Reshaping a minibinder against a MarR family regulator

The target is a DNA-binding transcriptional regulator of the MarR family from Actinocorallia, or possibly one domain of it. The binding site is mostly helical, with a hydrophobic stretch near the end of the chain and a neighbouring patch of charged side chains.

The target sequence is: MARRVSGASCRLDKVLHEGYGVGMSEFEILDRLAERADVCMKMQELGEAVHLTQSALSRAVARLEKEGLVERSMCSEDRRAISVQLTDSGRTRWSDARPAHRSVVEEFFGQALAALRPTR

The starting design is a helical minibinder of 77 residues: SEEYEEIIEETVEEFERHPGLARLFMEEFERNVRAMAREQGMSPEQVRAMVAQGKRQAIEQFKAAGADLDLDAILNQ

Structure prediction before any mutation:
Amino acid sequence: MARRVSGASCRLDKVLHEGYGVGMSEFEILDRLAERADVCMKMQELGEAVHLTQSALSRAVARLEKEGLVERSMCSEDRRAISVQLTDSGRTRWSDARPAHRSVVEEFFGQALAALRPTR
Amino acid sequence: SEEYEEIIEETVEEFERHPGLARLFMEEFERNVRAMAREQGMSPEQVRAMVAQGKRQAIEQFKAAGADLDLDAILNQ
């Protein structure tokens, strides 16, 4: 029987929602913002980075903003471009949620992790 | 082996559906390689080299399995 990895995103979404109140897409947004030194990205850049349409991204950002985890800002020189900035609360939420992500990765991708290990 | 190739192909399919998983997978992969290298008694420099090599080999295998993602861009963003 073929190994199934197709449930990983669904399981991660459930774990993140139940434990931390954010979905998979919301976590990815926080993750990409947390990696930047200025914790800020233009909406178009962010959508490309997390592979969401601008409409889906706008809805996810609105949910995060309502919870105080991100805020819209003008942190770029292009005043026509709306940017998203990670708040202190958003960074804390992201940091708290990362271990749950690791557990799901190990559960669903454990065979791939073992198969790719450099033992050759 | 056929099972090995199937596992890698299924992993690539999931990454293409959810590219953020590729980044998170690679973080866990690197952690696993680092732990294994340290268990074998490698120096810190040898550990870093093994991790870098393992990452390159994993990316090559994903690409060979048909990954359409720009894994270098995803992992370097």
């Amino acid at each position: 029987m073929a190994r199934r990895v197709s449930g990983a995103s669904c399981r991660l979404d459930k774990v993140l929602h139940e434990g931390y109140g954010v979905g998979m897409s919301e976590f990815e947004i926080l993750d990409r913002l947390a990696e930047r030194a200025d914790v800020c990205m233009k909406m178009q850049e962010l959508g490309e980075a997390v592979h969401l349409t601008q409409s889906a991204l706008s809805r996810a950002v609105a949910r995060l903003e309502k919870e105080g985890l991100v805020e819209r800002s003008m942190c770029s020189e292009d005043r026509r471009a709306i940017s998203v900035q990670l708040t202190d609360s958003g960074r804390t939420r992201w940091s708290d949620a990362r271990p749950a992500h690791r557990s799901v990765v190990e559960e669903f991708f454990g065979q791939a992790l073992a198969a790719l290990r450099p033992t050759r | 082996s056929e099972e090995y190739e199937e596992i890698i192909e299924e992993t690539v399919e999931e990454f293409e559906r959810h590219p953020g998983l590729a980044r998170l997978f690679m973080e866990e992969f690197e952690r696993n390689v680092r732990a294994m290298a340290r268990e074998q008694g490698m120096s810190p420099e040898q550990v870093r080299a093994m991790v870098a090599q393992g990452k390159r080999q994993a990316i090559e295998q994903f690409k060979a399995a048909g990954a359409d993602l720009d894994l270098d861009a995803i992992l370097n963003q």

All structures and binding effects described here are computed, and none has been measured. Each mutant makes substitutions in the working design, meaning the best binder so far, and is compared with it.

Binder Phe29, in helix 2, rests against target Leu113, Leu116 and Pro118. What happens on changing Phe29 to Met? The mutant scores below the working design and cannot be placed reliably on the target. A flexible chain probably fills this hydrophobic surface less well than a broad, rigid ring. Phe29 stays.

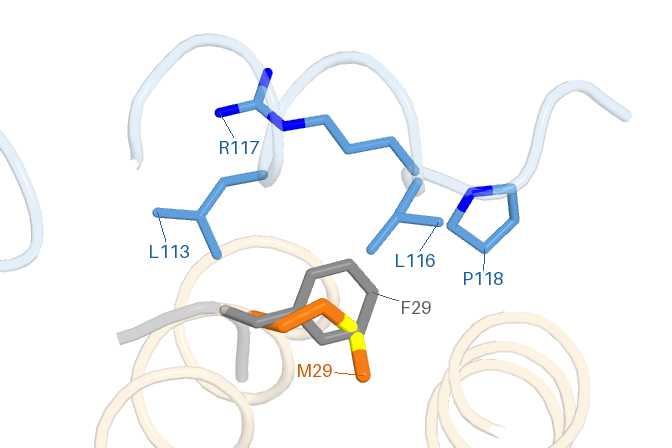
Phe29 to Met, with the old side chain in gray, the new one in orange, and target Leu113, Leu116, Arg117 and Pro118 in blue. The close-ups each come from a single predicted structure, whose polar contacts are dashed; the text follows the consensus of the predictions, so the two can differ.

In helix 1, binder Tyr4 touches target Ala115. How does Tyr4 to Glu fare? It scores about level with the working design. Glutamate still reaches Ala115, suggesting that this contact needs no aromatic ring. The substitution is not kept.

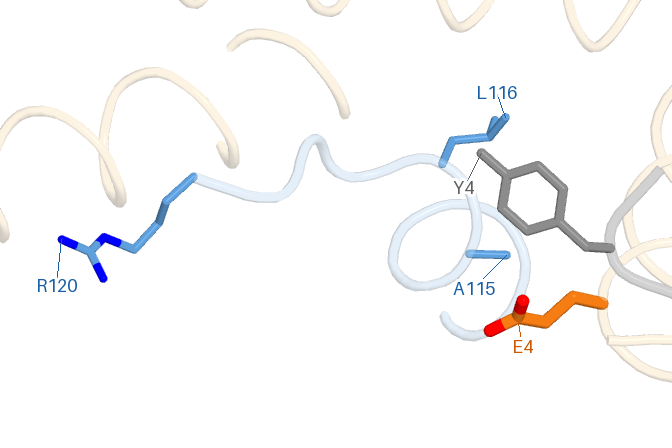
Tyr4 to Glu, with target Ala115, Leu116 and Arg120.

Binder Glu27, in helix 2, forms a salt bridge with target Arg98 but lies near the negative target Glu35. What does the charge reversal Glu27 to Arg do? It is predicted to be tolerated, without gain. The arginine pairs with target Asp31 and Glu35, so one set of charge partners seems simply to replace another. Elsewhere, binder Glu10 pairs with target Arg4, and binder Glu28 leaves target Leu113. Glu27 remains.

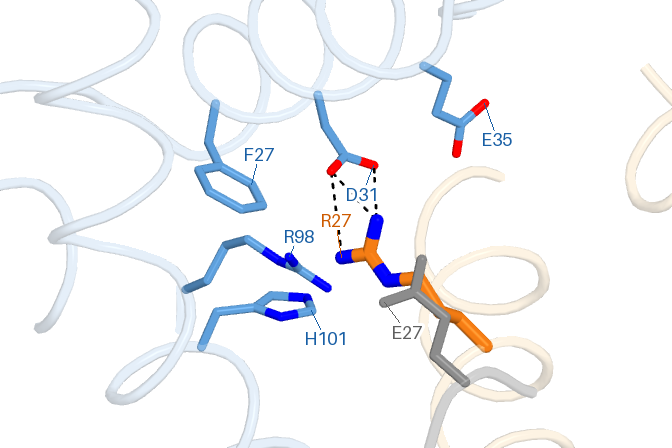
Glu27 to Arg, among target Phe27, Asp31, Glu35, Arg98 and His101.

Further along helix 2, binder Arg31 lies against target Arg102, bringing positive charges together. Does Arg31 to Trp make a difference? The modelled interface holds steady. Tryptophan keeps the contact without the like charge, while binder Met36 loses touch with target Pro118. The repulsion may have cost little, and Arg31 is retained.

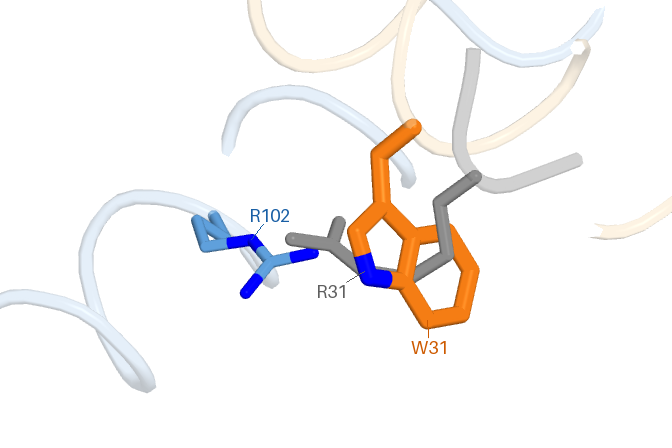
Arg31 to Trp, beside target Arg102.

From helix 3, binder Phe62 meets target Leu116. What follows from Phe62 to Tyr, which adds a hydroxyl? The substitution is predicted to be damaging, and no dependable binding arrangement emerges. One possibility is that the hydroxyl lands in nonpolar surroundings without a hydrogen-bond partner. The working design keeps Phe62.

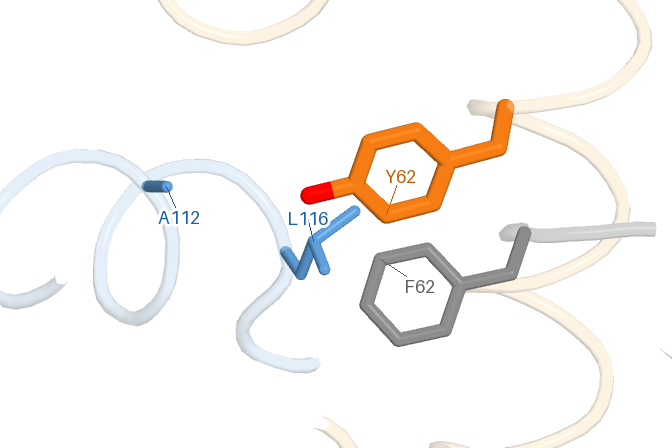
Phe62 to Tyr, with target Ala112 and Leu116.

Binder Ile7, in helix 1, contacts target Gln111 and Ala112, and binder Arg31 still adjoins target Arg102. How do Ile7 to Val and Arg31 to Leu fare together? The mutant scores about the same as the working design. Both new side chains keep the old partners, and removing the like charge again brings no evident benefit. Neither is carried forward.

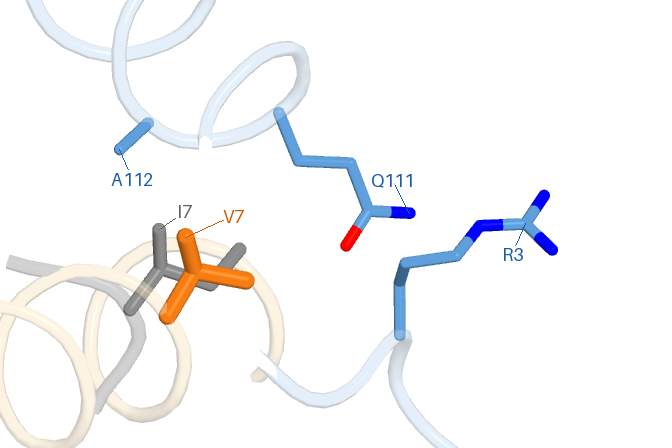
Ile7 to Val, with target Arg3, Gln111 and Ala112.

The ring of binder Phe15, in helix 1, meets target Phe109. What is the effect of Phe15 to Leu? The change is predicted to be tolerated. Leucine also contacts Phe109, so a nonaromatic hydrophobic group appears sufficient. With nothing gained, Phe15 stays.

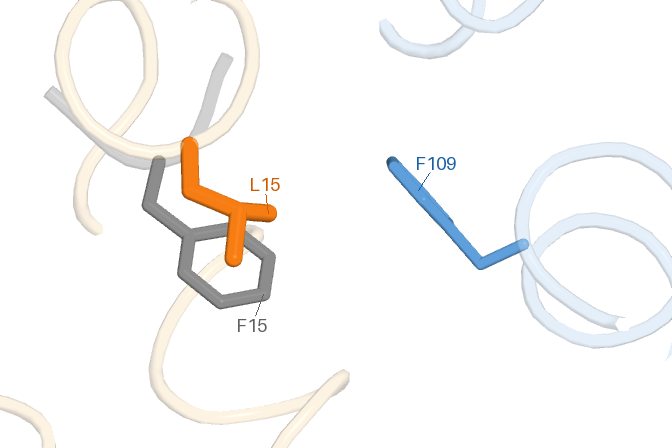
Phe15 to Leu, beside target Phe109.

In helix 2, binder Leu24 contacts target His101, while binder Asn32 only grazes target Glu106 and Leu113. What comes of combining Leu24 to Phe with Asn32 to Arg? The modelled interface improves, and this mutant becomes the working design. Phe24 spreads across target Phe27, Glu28, Asp31 and His101, and the new arginine lies against target Leu113, although binder Glu28 loses target Val105. The larger side chains plausibly cover more surface, but neither can be credited alone.

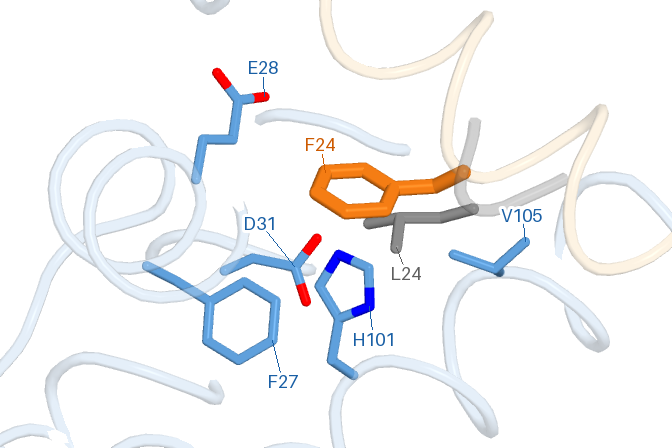
Leu24 to Phe, with target Phe27, Glu28, Asp31, His101 and Val105.

Binder Arg23, in helix 2, makes salt bridges with target Asp31 and Glu35 while touching the positive target Arg32. How does Arg23 to Asp compare? It scores roughly level. Aspartate pairs with target Arg32 and hydrogen-bonds to target His51, while binder Phe24 trades target Phe27 for target Arg32, Arg102 and Val105. This mixed patch apparently accommodates either charge. Arg23 is retained.

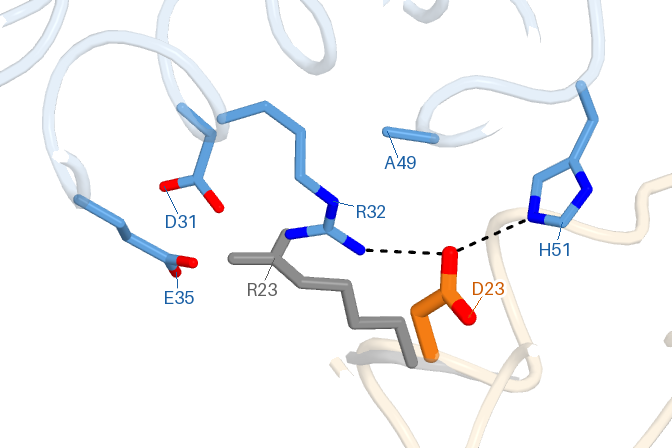
Arg23 to Asp, among target Asp31, Arg32, Glu35, Ala49 and His51.

Back in helix 1, binder Ile8 touches target Leu116. Does moving the side chain's branch point, with Ile8 to Leu, matter? The modelled interface is essentially unchanged. Leucine maintains the contact, as might be expected from its similar size and hydrophobicity. Ile8 stays.

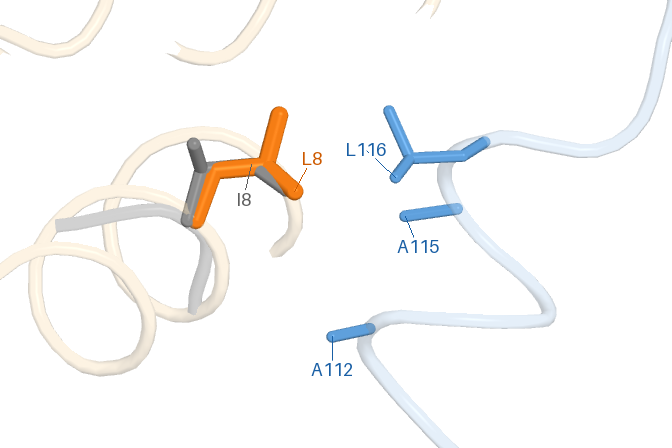
Ile8 to Leu, with target Ala112, Ala115 and Leu116.

Binder Phe24 currently contacts target Phe27, Glu28, Asp31 and His101, and binder Phe29 contacts target Leu113 and Leu116. What do Phe24 to Met and Phe29 to Met do together? The modelled interface deteriorates. On the target, position 24 keeps only Glu28 and His101, and position 29 only Leu113. Binder Glu14 and Ala58 lose target Phe109 and Leu116 respectively, and new salt bridges from binder Glu6 and Glu10 to target Arg4 do not compensate. Reduced packing is the likely cause, though Phe29 to Met is predicted to be damaging by itself, leaving the share of position 24 uncertain. Both rings remain.

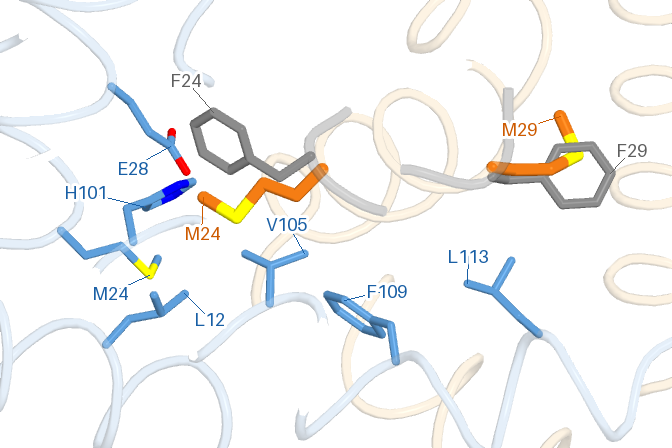
Phe24 to Met and Phe29 to Met, with target residues including Glu28, His101, Val105, Phe109 and Leu113.

Binder Leu69 sits in a loop and makes no lasting contact with the target. What about Leu69 to Ile? The substitution is predicted to be tolerated but is not adopted. Isoleucine likewise makes no regular contact, which may explain the lack of effect, although binder Glu14 loses target Phe109.

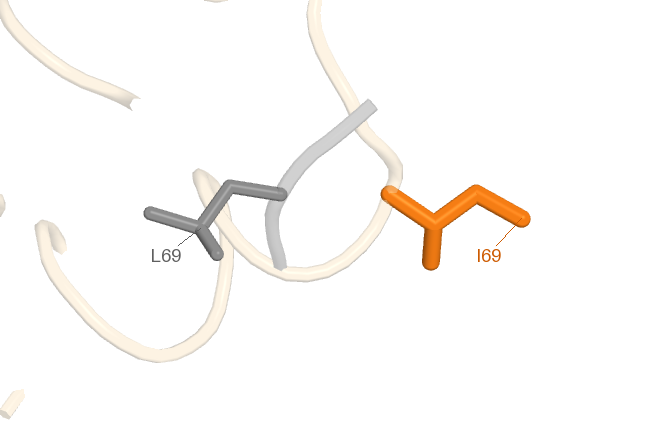
Leu69 to Ile, with the old binder laid onto the new pose and no target residue near enough to draw.

Binder Glu30, in helix 2, also lacks a consistent partner on the target. What about Glu30 to Asp? This mutant scores above the working design and replaces it. Aspartate carries the same charge on a shorter chain and finds no steady partner either, so the contacts do not explain the gain.

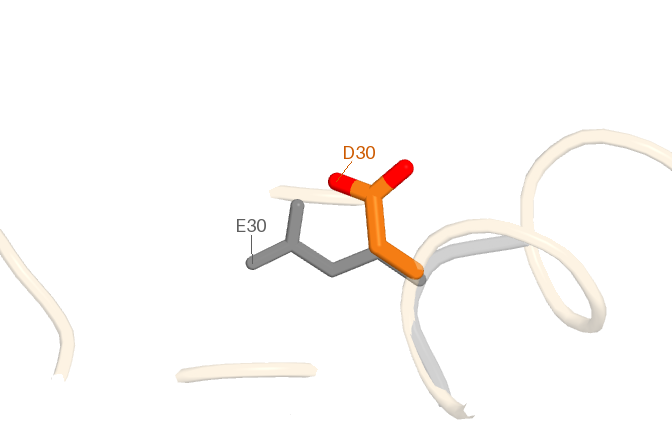
Glu30 to Asp, with no target residue near enough to draw.

Binder Ile7 still lies against target Gln111 and Ala112. How does Ile7 to Ser fare? It is predicted to be advantageous and joins the working design. Serine keeps both partners. Binder Glu14 shifts to lie against target Gly7 and Phe108, giving up target Val5, Ser6 and a hydrogen bond to the Gly7 backbone, while binder Phe24 gains target Arg102. A small polar residue may let helix 1 settle differently, in a way that the milder trim to valine, tried only in a pair, apparently does not.

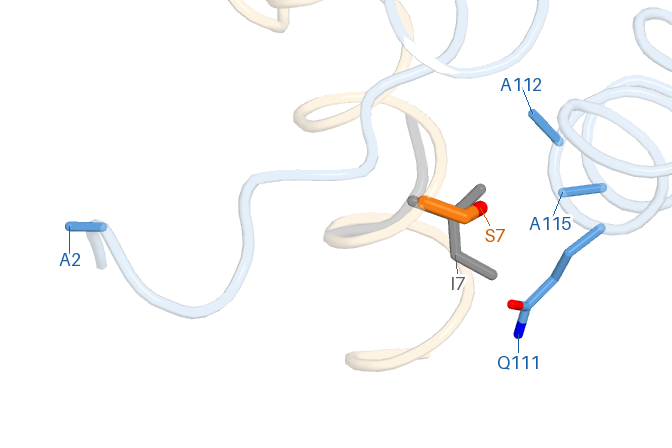
Ile7 to Ser, with target Ala2, Gln111, Ala112 and Ala115.

Binder Phe25, in helix 2, touches target Phe109, Ala112, Leu113 and Leu116. What results from Phe25 to Val? The mutant scores below the working design. Valine reaches only Phe109 and Leu113, and binder Ile8, Glu14 and Phe15 lose target Leu116, Phe108 and Phe109 respectively. Binder Tyr4 gains target Gln111, and binder Phe24 gains target Phe27 and Asp31, without making up the difference. Valine is probably too short to span this surface, and it also suits helices less well. Phe25 is kept.

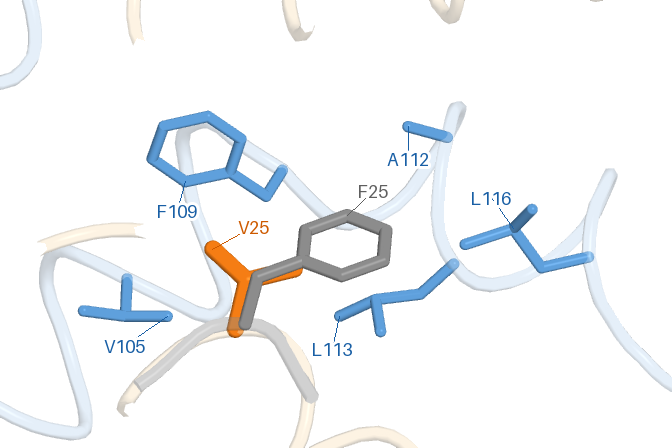
Phe25 to Val, with target Val105, Phe109, Ala112, Leu113 and Leu116.

Binder Phe25 has those same hydrophobic partners, and binder Arg31 now forms a salt bridge with target Glu106. What happens with Phe25 to Ser and Arg31 to Ala? The mutant scores far below the working design, with no trustworthy placement on the target, and is discarded. Given the valine result, losing the ring is a likely cause, but the loss of the arginine's salt bridge cannot be separated from it.

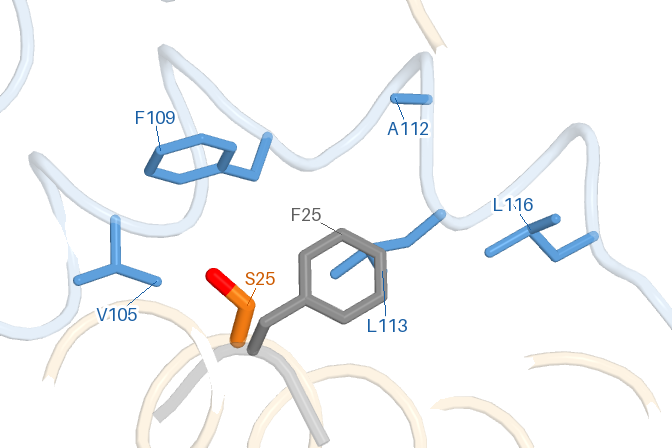
Phe25 to Ser, with target Val105, Phe109, Ala112, Leu113 and Leu116.

The best design overall carries Ile7 to Ser, Leu24 to Phe, Glu30 to Asp and Asn32 to Arg. It scores far above the starting design, and its interface is predicted with confidence.

Its sequence is: SEEYEESIEETVEEFERHPGLARFFMEEFDRRVRAMAREQGMSPEQVRAMVAQGKRQAIEQFKAAGADLDLDAILNQ

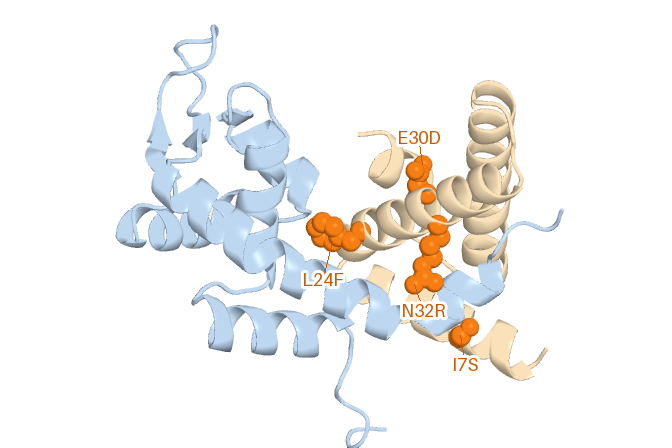
The final complex, with the target in pale blue, the binder in pale orange and the side chains that differ from the start as orange spheres.

The predictions favor a binder that covers target Phe109, Ala112, Leu113, Leu116 and Pro118 with large hydrophobic groups, chiefly phenylalanines at binder positions 25, 29 and 62. Binder positions 8 and 15 add hydrophobic contacts and also accept leucine. Also favored in the binder are a small serine at 7, the combination of Phe24 near target His101 with Arg32 against target Leu113, and, for unclear reasons, Asp30. Binder positions 23 and 27 accept either charge, and position 31 tolerates tryptophan or leucine, with no predicted gain. The changes to avoid are those that disturb the hydrophobic center: a small residue at 25, methionine at 29 or an added hydroxyl at 62.